Interviewer: The target is the antitoxin Xre/MbcA/ParS-like toxin-binding domain-containing protein from Actinomycetes: MTDTAMDRTSAGKTSASGKHREKPARGEDVGPKLLPMKVRAAASAVGGQANLAEWVGVARSQPTRWAAGETEPSTAVARAVTDLEFIASRARMVWSDSVLPDWLNGHNAFLDGATPLEMIRQGRTSEVLDAITGDEAGVYA

The starting antibody Fv, numbered sequentially along its heavy (H:) and light (L:) chains, is: VH: QVQLVQSGAEVKKPGASVKVSCKAFGYTFTNFAMHWVRQAPGQGLEWVGWINPKSGSTNYAQKFQGRVTMTRDTSISTAYMELSRLRSDDTAVYYCARFAYPAPSSTIWGQGTMVTVSS VL: DIQMTQSPSSVSASVGDRVTIACRASESVSRFLNWYQQRPGKAPQLLIYAASNLKSGVPSRFSGSGSGTDFTLTINSLQPEDFATYYCQQGYSSSATFGGGTKLEIK

Modelled complex:
Amino acid sequence: MTDTAMDRTSAGKTSASGKHREKPARGEDVGPKLLPMKVRAAASAVGGQANLAEWVGVARSQPTRWAAGETEPSTAVARAVTDLEFIASRARMVWSDSVLPDWLNGHNAFLDGATPLEMIRQGRTSEVLDAITGDEAGVYA
Amino acid sequence: QVQLVQSGAEVKKPGASVKVSCKAFGYTFTNFAMHWVRQAPGQGLEWVGWINPKSGSTNYAQKFQGRVTMTRDTSISTAYMELSRLRSDDTAVYYCARFAYPAPSSTIWGQGTMVTVSS
Amino acid sequence: DIQMTQSPSSVSASVGDRVTIACRASESVSRFLNWYQQRPGKAPQLLIYAASNLKSGVPSRFSGSGSGTDFTLTINSLQPEDFATYYCQQGYSSSATFGGGTKLEIK
């Protein structure tokens, strides 16, 4: 399994799609307070808000607006960002902040050569978590 | 304790095949790729390939394509490497290893299996 | 496959010396460069991961640096137990290629 990381979806999902129109908040799914905090953590994990925008296929300004509470992402993007934040919080028990973006983009043999970012984007976060969970046990031994 | 225990030394003739086993203890076998690395006497380390024990997917170094087969049996937490059409320059210690990607402290090596190929 | 080049292939040094070993990748491996120590007759042991992080239990006289293609392992104030062979290994791509090794011998 060899690919150029997670780029398959980014080419077709540029900011011009118009999916970032301002939407009413959906209080029960993505509370404003909880989501802005997760946006900042997810952006940090991938090396910045521009990288986060590229990963989910939105305009470069959108993560900043989400973090400020000015706009909300679509349900699909909100789930992707939430999943990334969840995985990143677990991976920080193993990897330093300076290495974490590189780990997320590295080809991983446990993931059949895919990158963690590819797997998270596809909703396959349990496989990424399994690798991190096993490694936590080794870290403290 | 986390460890990898390999099968014993083998002596083979050119043209034969060898199958080395590697049994994992103390961790969830299917959560980590298993790598195979060899070292000829007096030489450096040479990566042979990996297997993902969960899926069974493999990736082999180009040098070994067509001669190596990696398998596993998840019911006994054991990985296997089979090398066919042996030549004298396949004489080496063969290691199984769980490498430090994605987790750096989890690198574990088996004790090595000496495979000697002589005419 | 990414090729890893180590230099020097061997070095002679005395207890107390500072030694530097270089590793160069044929293409960027980011920070996913590991260093292993191998004593005669033993399996290699992880020393440094992700370029500069010491594995638990490794003495602070060992340090690593670099990113991209050029990496360095430094051993300050050599001890008798440090005379061994050292290997770099990239963990960025789906393969796991090693450098050719550097044998550190007592002078």
């Amino acid at each position: 399994m060899t690919d150029t990381a997670m780029d398959r979806t980014s080419a077709g999902k540029t900011s011009a799609s118009g999916k970032h129109r301002e939407k009413p908040a959906r209080g029960e799914d993505v509370g404003p307070k909880l989501l802005p905090m997760k946006v900042r953590a997810a952006a940090s994990a991938v090396g910045g808000q521009a990288n986060l925008a590229e990963w989910v296929g939105v305009a470069r300004s959108q993560p900043t607006r989400w973090a400020a509470g000015e706009t909300e992402p679509s349900t699909a993007v909100a789930r992707a960002v939430t999943d990334l934040e969840f995985i990143a919080s677990r991976a920080r028990m193993v990897w330093s902040d300076s290495v974490l973006p590189d780990w997320l983009n590295g080809h991983n043999a446990f993931l059949d050569g895919a990158t963690p970012l590819e797997m998270i984007r596809q909703g396959r976060t349990s496989e990424v978590l399994d690798a991190i969970t096993g490694d936590e046990a080794g870290v403290y031994a | 304790q986390v460890q990898l225990v390999q099968s014993g030394a083998e002596v083979k003739k050119p043209g034969a095949s060898v199958k080395v086993s590697c049994k994992a203890f103390g961790y969830t076998f299917t959560n980590f790729a298993m790598h195979w690395v060899r070292q000829a006497p007096g030489q450096g380390l040479e990566w042979v390939g990996w297997i993902n024990p969960k899926s069974g997917s493999t990736n082999y170094a180009q040098k070994f394509q067509g001669r190596v087969t990696m398998t596993r049996d998840t019911s006994i937490s054991t990985a296997y490497m089979e090398l066919s059409r042996l030549r004298s320059d396949d004489t080496a210690v063969y290691y199984c290893a769980r490498f430090a990607y994605p987790a750096p402290s989890s690198t574990i090596w088996g004790q090595g299996t000496m495979v000697t190929v002589s005419s | 496959d990414i090729q890893m080049t180590q230099s020097p292939s061997s070095v002679s040094a005395s207890v107390g010396d500072r030694v530097t070993i270089a590793c160069r990748a044929s293409e960027s491996v980011s920070r996913f460069l590991n260093w292993y120590q191998q004593r005669p007759g033993k399996a290699p042991q992880l020393l440094i991961y992700a370029a500069s992080n010491l594995k638990s239990g490794v003495p602070s006289r060992f340090s690593g640096s670099g990113s991209g293609t050029d990496f360095t392992l430094t051993i300050n104030s050599l001890q008798p137990e440090d005379f061994a062979t050292y290997y770099c290994q990239q963990g960025y791509s789906s393969s796991a290629t090693f450098g050719g090794g550097t044998k550190l011998e007592i002078k």

All structures and binding outcomes here are computational predictions, not measurements.

The first variant combines H:N31R, H:A103L and L:S30R. What happens?

Designer: Originally, H:N31 grazes the target's F110 (target residues carry no prefix), H:A103 rests against D135, and L:S30 hydrogen-bonds to D102. The combination is computed to be favorable and becomes the incumbent. H:R31 bonds to the D130 backbone, L:R30 lies against N105, and H:L103 reaches V94 and W95. Leucine plausibly suits that hydrophobic patch, though no swap can be credited alone.

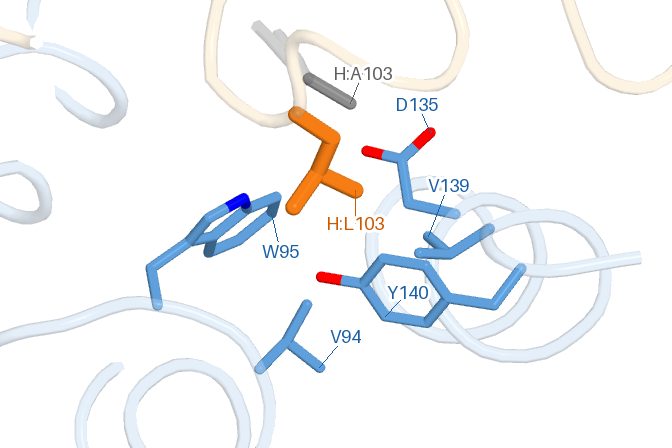
H:A103L is shown with V94, W95 and D135, the old side chain in gray, the new in orange and target residues in blue. Here and below, any dashes link polar atoms that lie close in one sampled model; only those that persist from model to model count as bonds in the text.

Interviewer: What about H:S55A, L:R31Y and L:F32N?

Designer: H:S55 hydrogen-bonds to D112, L:R31 engages the S98 backbone and forms a salt bridge with D102, and L:F32 covers D102, N105 and G106. Replacing them is computed to be strongly unfavorable. No reliable pose emerges, so I can only suspect the combined loss of polar bonds and aromatic packing.

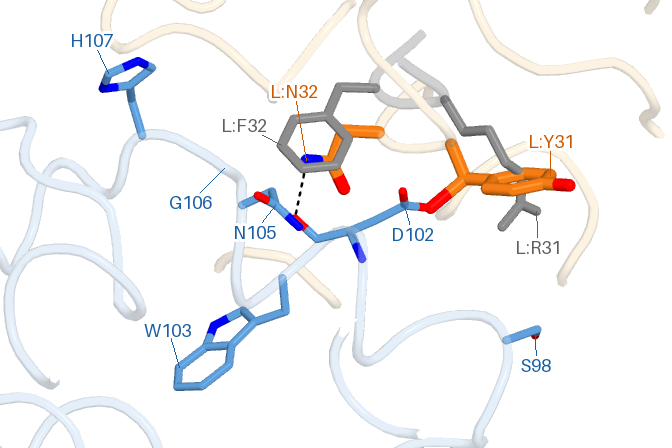
L:F32N and L:R31Y appear with S98, D102, N105 and G106.

Interviewer: How does H:Y101G fare?

Designer: The tyrosine only brushes W103. Removing it is computed to be favorable, so glycine stays. H:G101 hardly meets D135, but its neighbors adjust: H:F32 gains G138, H:L103 trades W95 for D102, and H:P102 leaves W103. Shedding a bulky, little-used ring may let the loop settle better.

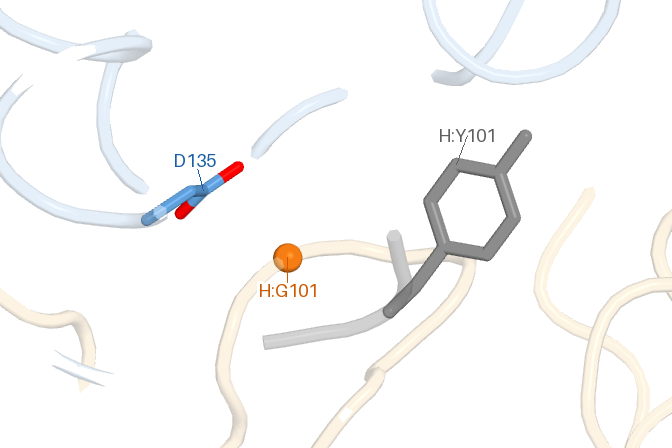
H:Y101G is shown beside D135.

Interviewer: And H:S55A with L:R30S?

Designer: H:S55 hydrogen-bonds to D112, and L:R30 now to N105. This pair is computed to be unfavorable and is dropped. The new residues only skim D112 and D102, respectively. Although H:S57 picks up a bond to D112, H:N52 and H:K54 lose their packing against F110, so either swap could be responsible.

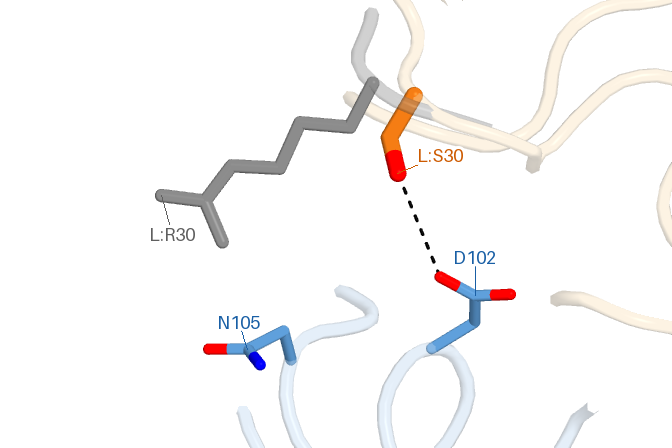
L:R30S appears with D102 and N105.

Interviewer: What does H:S55H do alone?

Designer: It replaces the serine bonded to D112. The computed effect is about neutral, and the incumbent stands. Histidine keeps that hydrogen bond and adds packing, while H:S57 also bonds to D112. A larger donor apparently fits without offering an advantage.

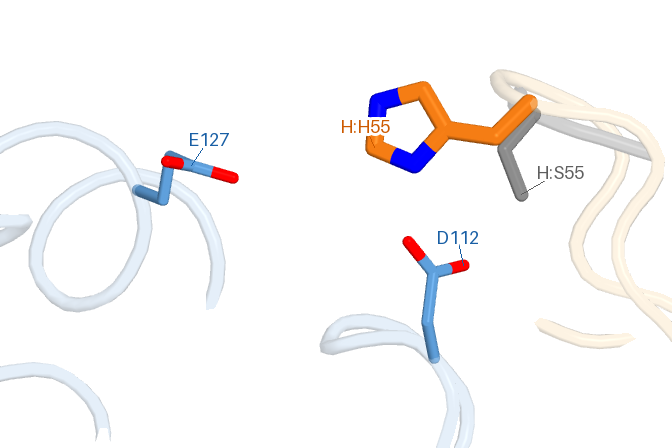
H:S55H is drawn with D112 and E127.

Interviewer: How about H:W50I and H:N52H?

Designer: H:W50 lies across A109, D112 and G113, while H:N52 hydrogen-bonds to D112 and the F110 backbone. The variant is computed to be strongly unfavorable, with no trustworthy pose. This target loop may need the broad indole, the compact amide or both.

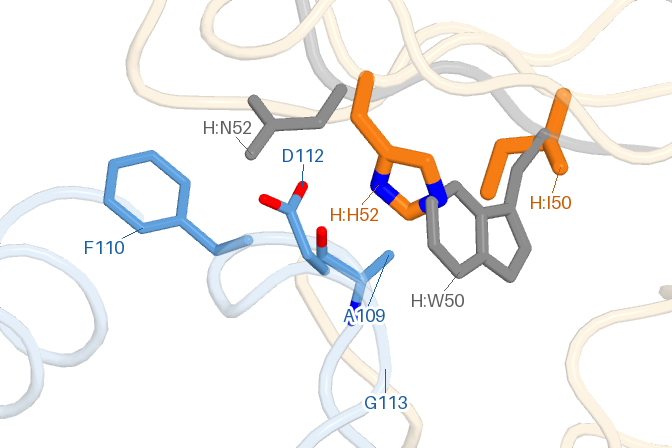
H:N52H and H:W50I appear with A109, F110, D112 and G113.

Interviewer: What comes of H:S55T with L:G91D?

Designer: H:S55 has its D112 bond, and L:G91 just reaches H107. Together the swaps are computed to be highly unfavorable. Threonine keeps the bond and L:D91 still only grazes H107. H:L103 loses D102, while H:R31 and H:P102 gain contacts. These changes don't explain the drop, though a poorly solvated charge replacing glycine might.

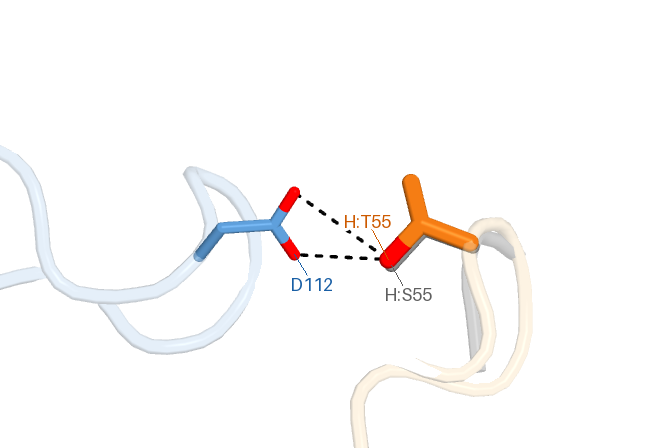
H:S55T is shown next to D112.

Interviewer: Suppose the swaps are H:A33E, H:L103Y and L:R30S.

Designer: Beforehand, H:A33 touches A109, H:L103 meets D102 and W103, and L:R30 bonds to N105. The set is computed to be unfavorable. H:E33 still touches A109, H:Y103 contacts W95 and V99, and L:S30 bonds to D102. However, L:R31 loses its D102 salt bridge and L:Y92 its backbone bond to H107. Those losses, or a carboxylate against nonpolar A109, could account for it.

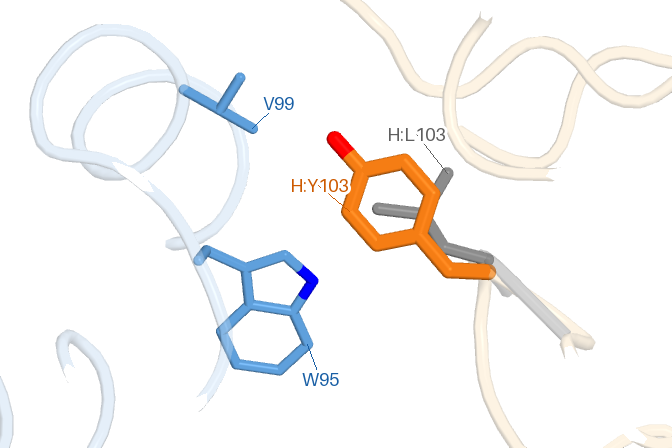
H:L103Y appears with W95 and V99.

Interviewer: What about H:F32Y and H:A100S?

Designer: H:F32 sits against G134, A137 and G138, and H:A100 scarcely reaches D135. The pair is computed to be favorable, and both carry forward. H:Y32 hydrogen-bonds to the backbones of G134 and G138, and H:S100 to D135. Each swap adds a hydroxyl, which probably suits this helix, where glycines leave the backbone accessible beside an aspartate.

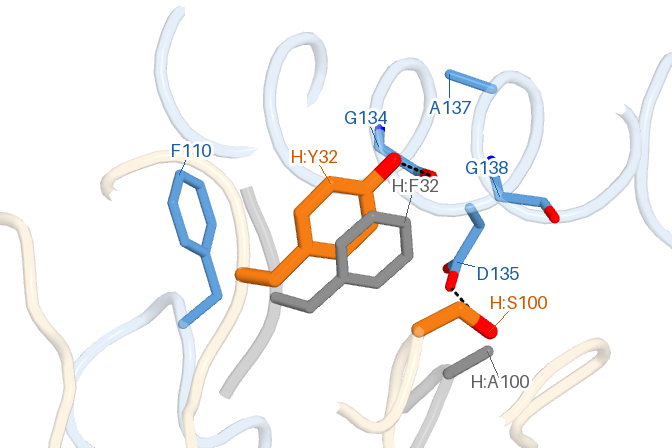
H:F32Y and H:A100S are drawn with G134, D135, A137 and G138.

Interviewer: And H:Y32F together with H:S55D?

Designer: H:Y32 holds those backbone bonds, and H:S55 bonds to D112. This change is computed to be strongly unfavorable and yields no dependable pose. Since earlier designs dock with phenylalanine, I suspect repulsion between H:D55 and D112, compounded by the missing tyrosine hydroxyl.

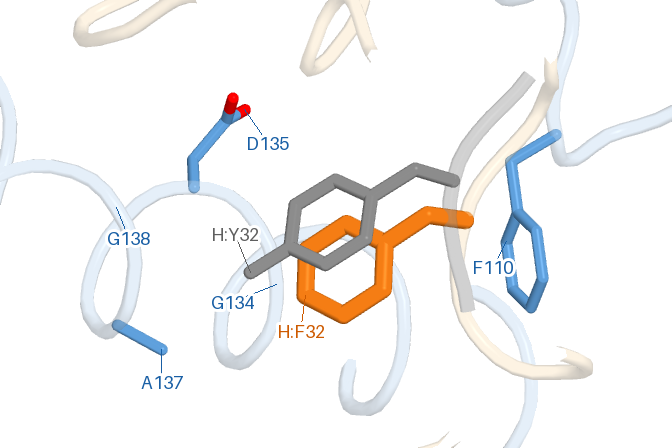
H:Y32F is shown with F110, G134 and G138.

Interviewer: How do H:R31H and H:A33W turn out?

Designer: H:R31 forms a salt bridge with D130, and H:A33 nestles against A109. The result is computed to be very unfavorable, and the pose is uncertain. Tryptophan may be too large there, and mostly neutral histidine is a poor substitute for arginine's charge.

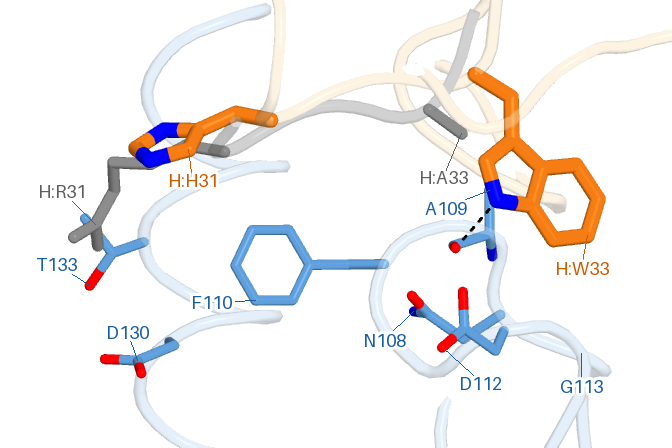
H:A33W and H:R31H appear with A109, F110 and D130.

Interviewer: What happens with H:T30K and L:R30N?

Designer: H:T30 lightly touches F110, while L:R30 pairs with D102 and leans on N105. The computed outcome is essentially unchanged, so the incumbent remains. H:K30 stays peripheral and L:N30 has no consistent contact, but H:P102 gains H107 and L:F32 gains N105. That may compensate, suggesting this arginine is dispensable.

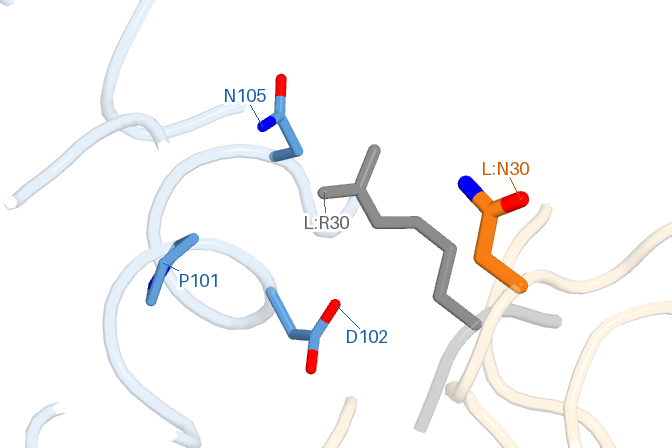
L:R30N is drawn with P101, D102 and N105.

Interviewer: And H:S57Y, H:P102K and H:L103S?

Designer: H:S57 contacts D112, H:P102 contacts N108, and H:L103 rests on W95 and W103. These swaps are computed to be strongly unfavorable. H:Y57 retains D112 and H:K102 meets W103, but H:S103 merely brushes V139. The pose shifts, separating L:Y49 from W95, L:A50 from V99 and H:S106 from G138. Losing proline's rigidity and leucine's hydrophobic bulk may unseat the loop.

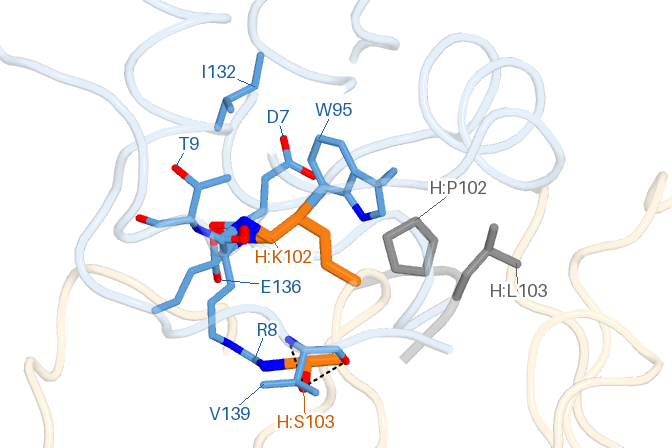
H:P102K and H:L103S appear with W95, I132, E136 and V139.

Interviewer: What do L:R31S and L:S93T bring?

Designer: L:R31 bonds to the S98 backbone and lies against D102, while L:S93 skims H107. The variant is computed to be favorable and takes over as incumbent. L:S31 hydrogen-bonds to D102 through both backbone and side chain, L:R30 adds packing there, and L:T93 remains marginal. A closer fit around D102 seems likely, although neither swap is isolated.

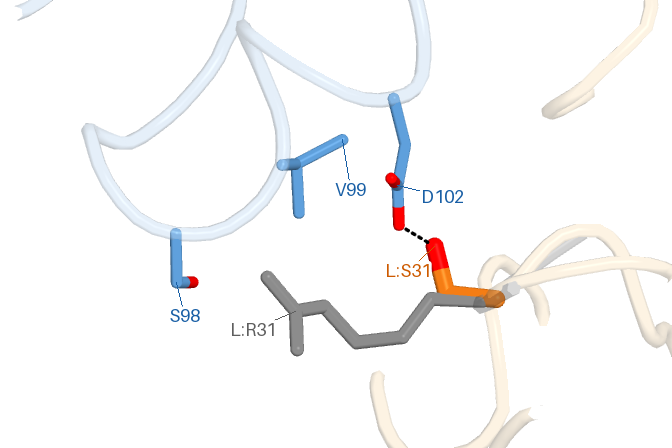
L:R31S is shown with S98, V99 and D102.

Interviewer: How about H:Y32S with L:T93N?

Designer: H:Y32 both covers and bonds to G134 and G138, whereas L:T93 hardly touches H107. The pair is computed to be unfavorable. H:S32 only grazes F110 and G134, and L:N93 stays marginal. H:R98 gains a bond to G134, but H:W50 loses G113 and L:S31 its backbone bond to D102. Serine is probably too short to put its hydroxyl where tyrosine does.

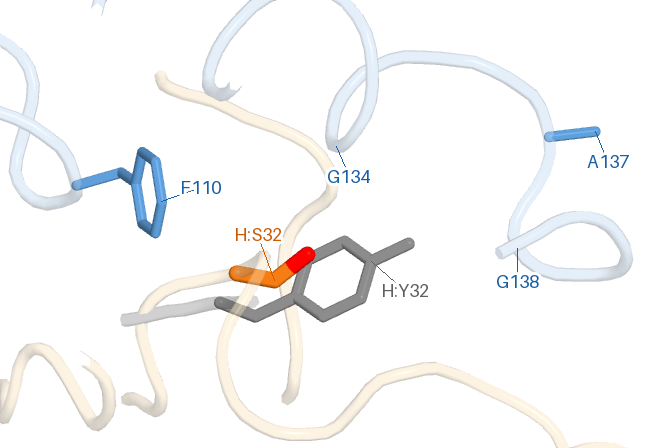
H:Y32S appears with F110, G134, A137 and G138.

Interviewer: Which design is best overall?

Designer: The incumbent carrying H:N31R, H:F32Y, H:A100S, H:Y101G, H:A103L, L:S30R, L:R31S and L:S93T is computed to be far more favorable than the start, with a confidently predicted interface. Its sequence is: VH: QVQLVQSGAEVKKPGASVKVSCKAFGYTFTRYAMHWVRQAPGQGLEWVGWINPKSGSTNYAQKFQGRVTMTRDTSISTAYMELSRLRSDDTAVYYCARFSGPLPSSTIWGQGTMVTVSS VL: DIQMTQSPSSVSASVGDRVTIACRASESVRSFLNWYQQRPGKAPQLLIYAASNLKSGVPSRFSGSGSGTDFTLTINSLQPEDFATYYCQQGYTSSATFGGGTKLEIK

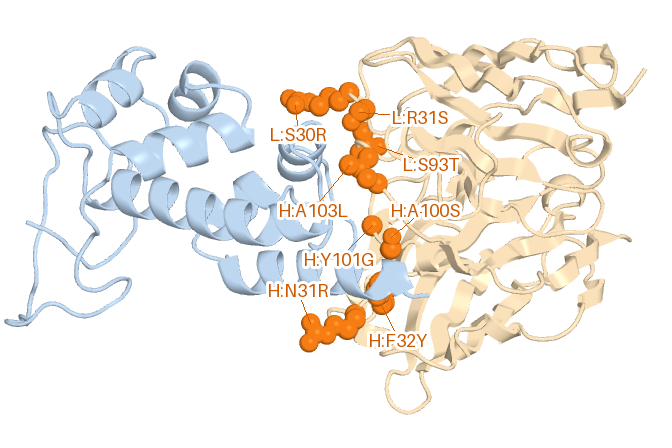
The final complex shows the target in pale blue and the binder in pale orange, with side chains that differ from the start as orange spheres.

Interviewer: What does this target want from a binder?

Designer: The predictions favor hydrogen-bond donors and positive charges facing its aspartates: H:R31 and H:K54 at D130, H:N52 and serine or histidine at H:55 near D112, and L:S31 at D102, assisted by the apparently replaceable L:R30. They favor a long aromatic donor, H:Y32, at G134 and G138, with small residues at H:100 and H:101 near D135. Packing comes from H:L103 on W95 and W103, H:W50 and small H:A33 on A109, and L:F32 and L:Y92 around G106.

They disfavor variants that introduce acids at H:33, H:55 or L:91, crowd H:33, or strip the aromatic and hydrophobic anchors. Those warnings come from combined swaps, so each is an inference.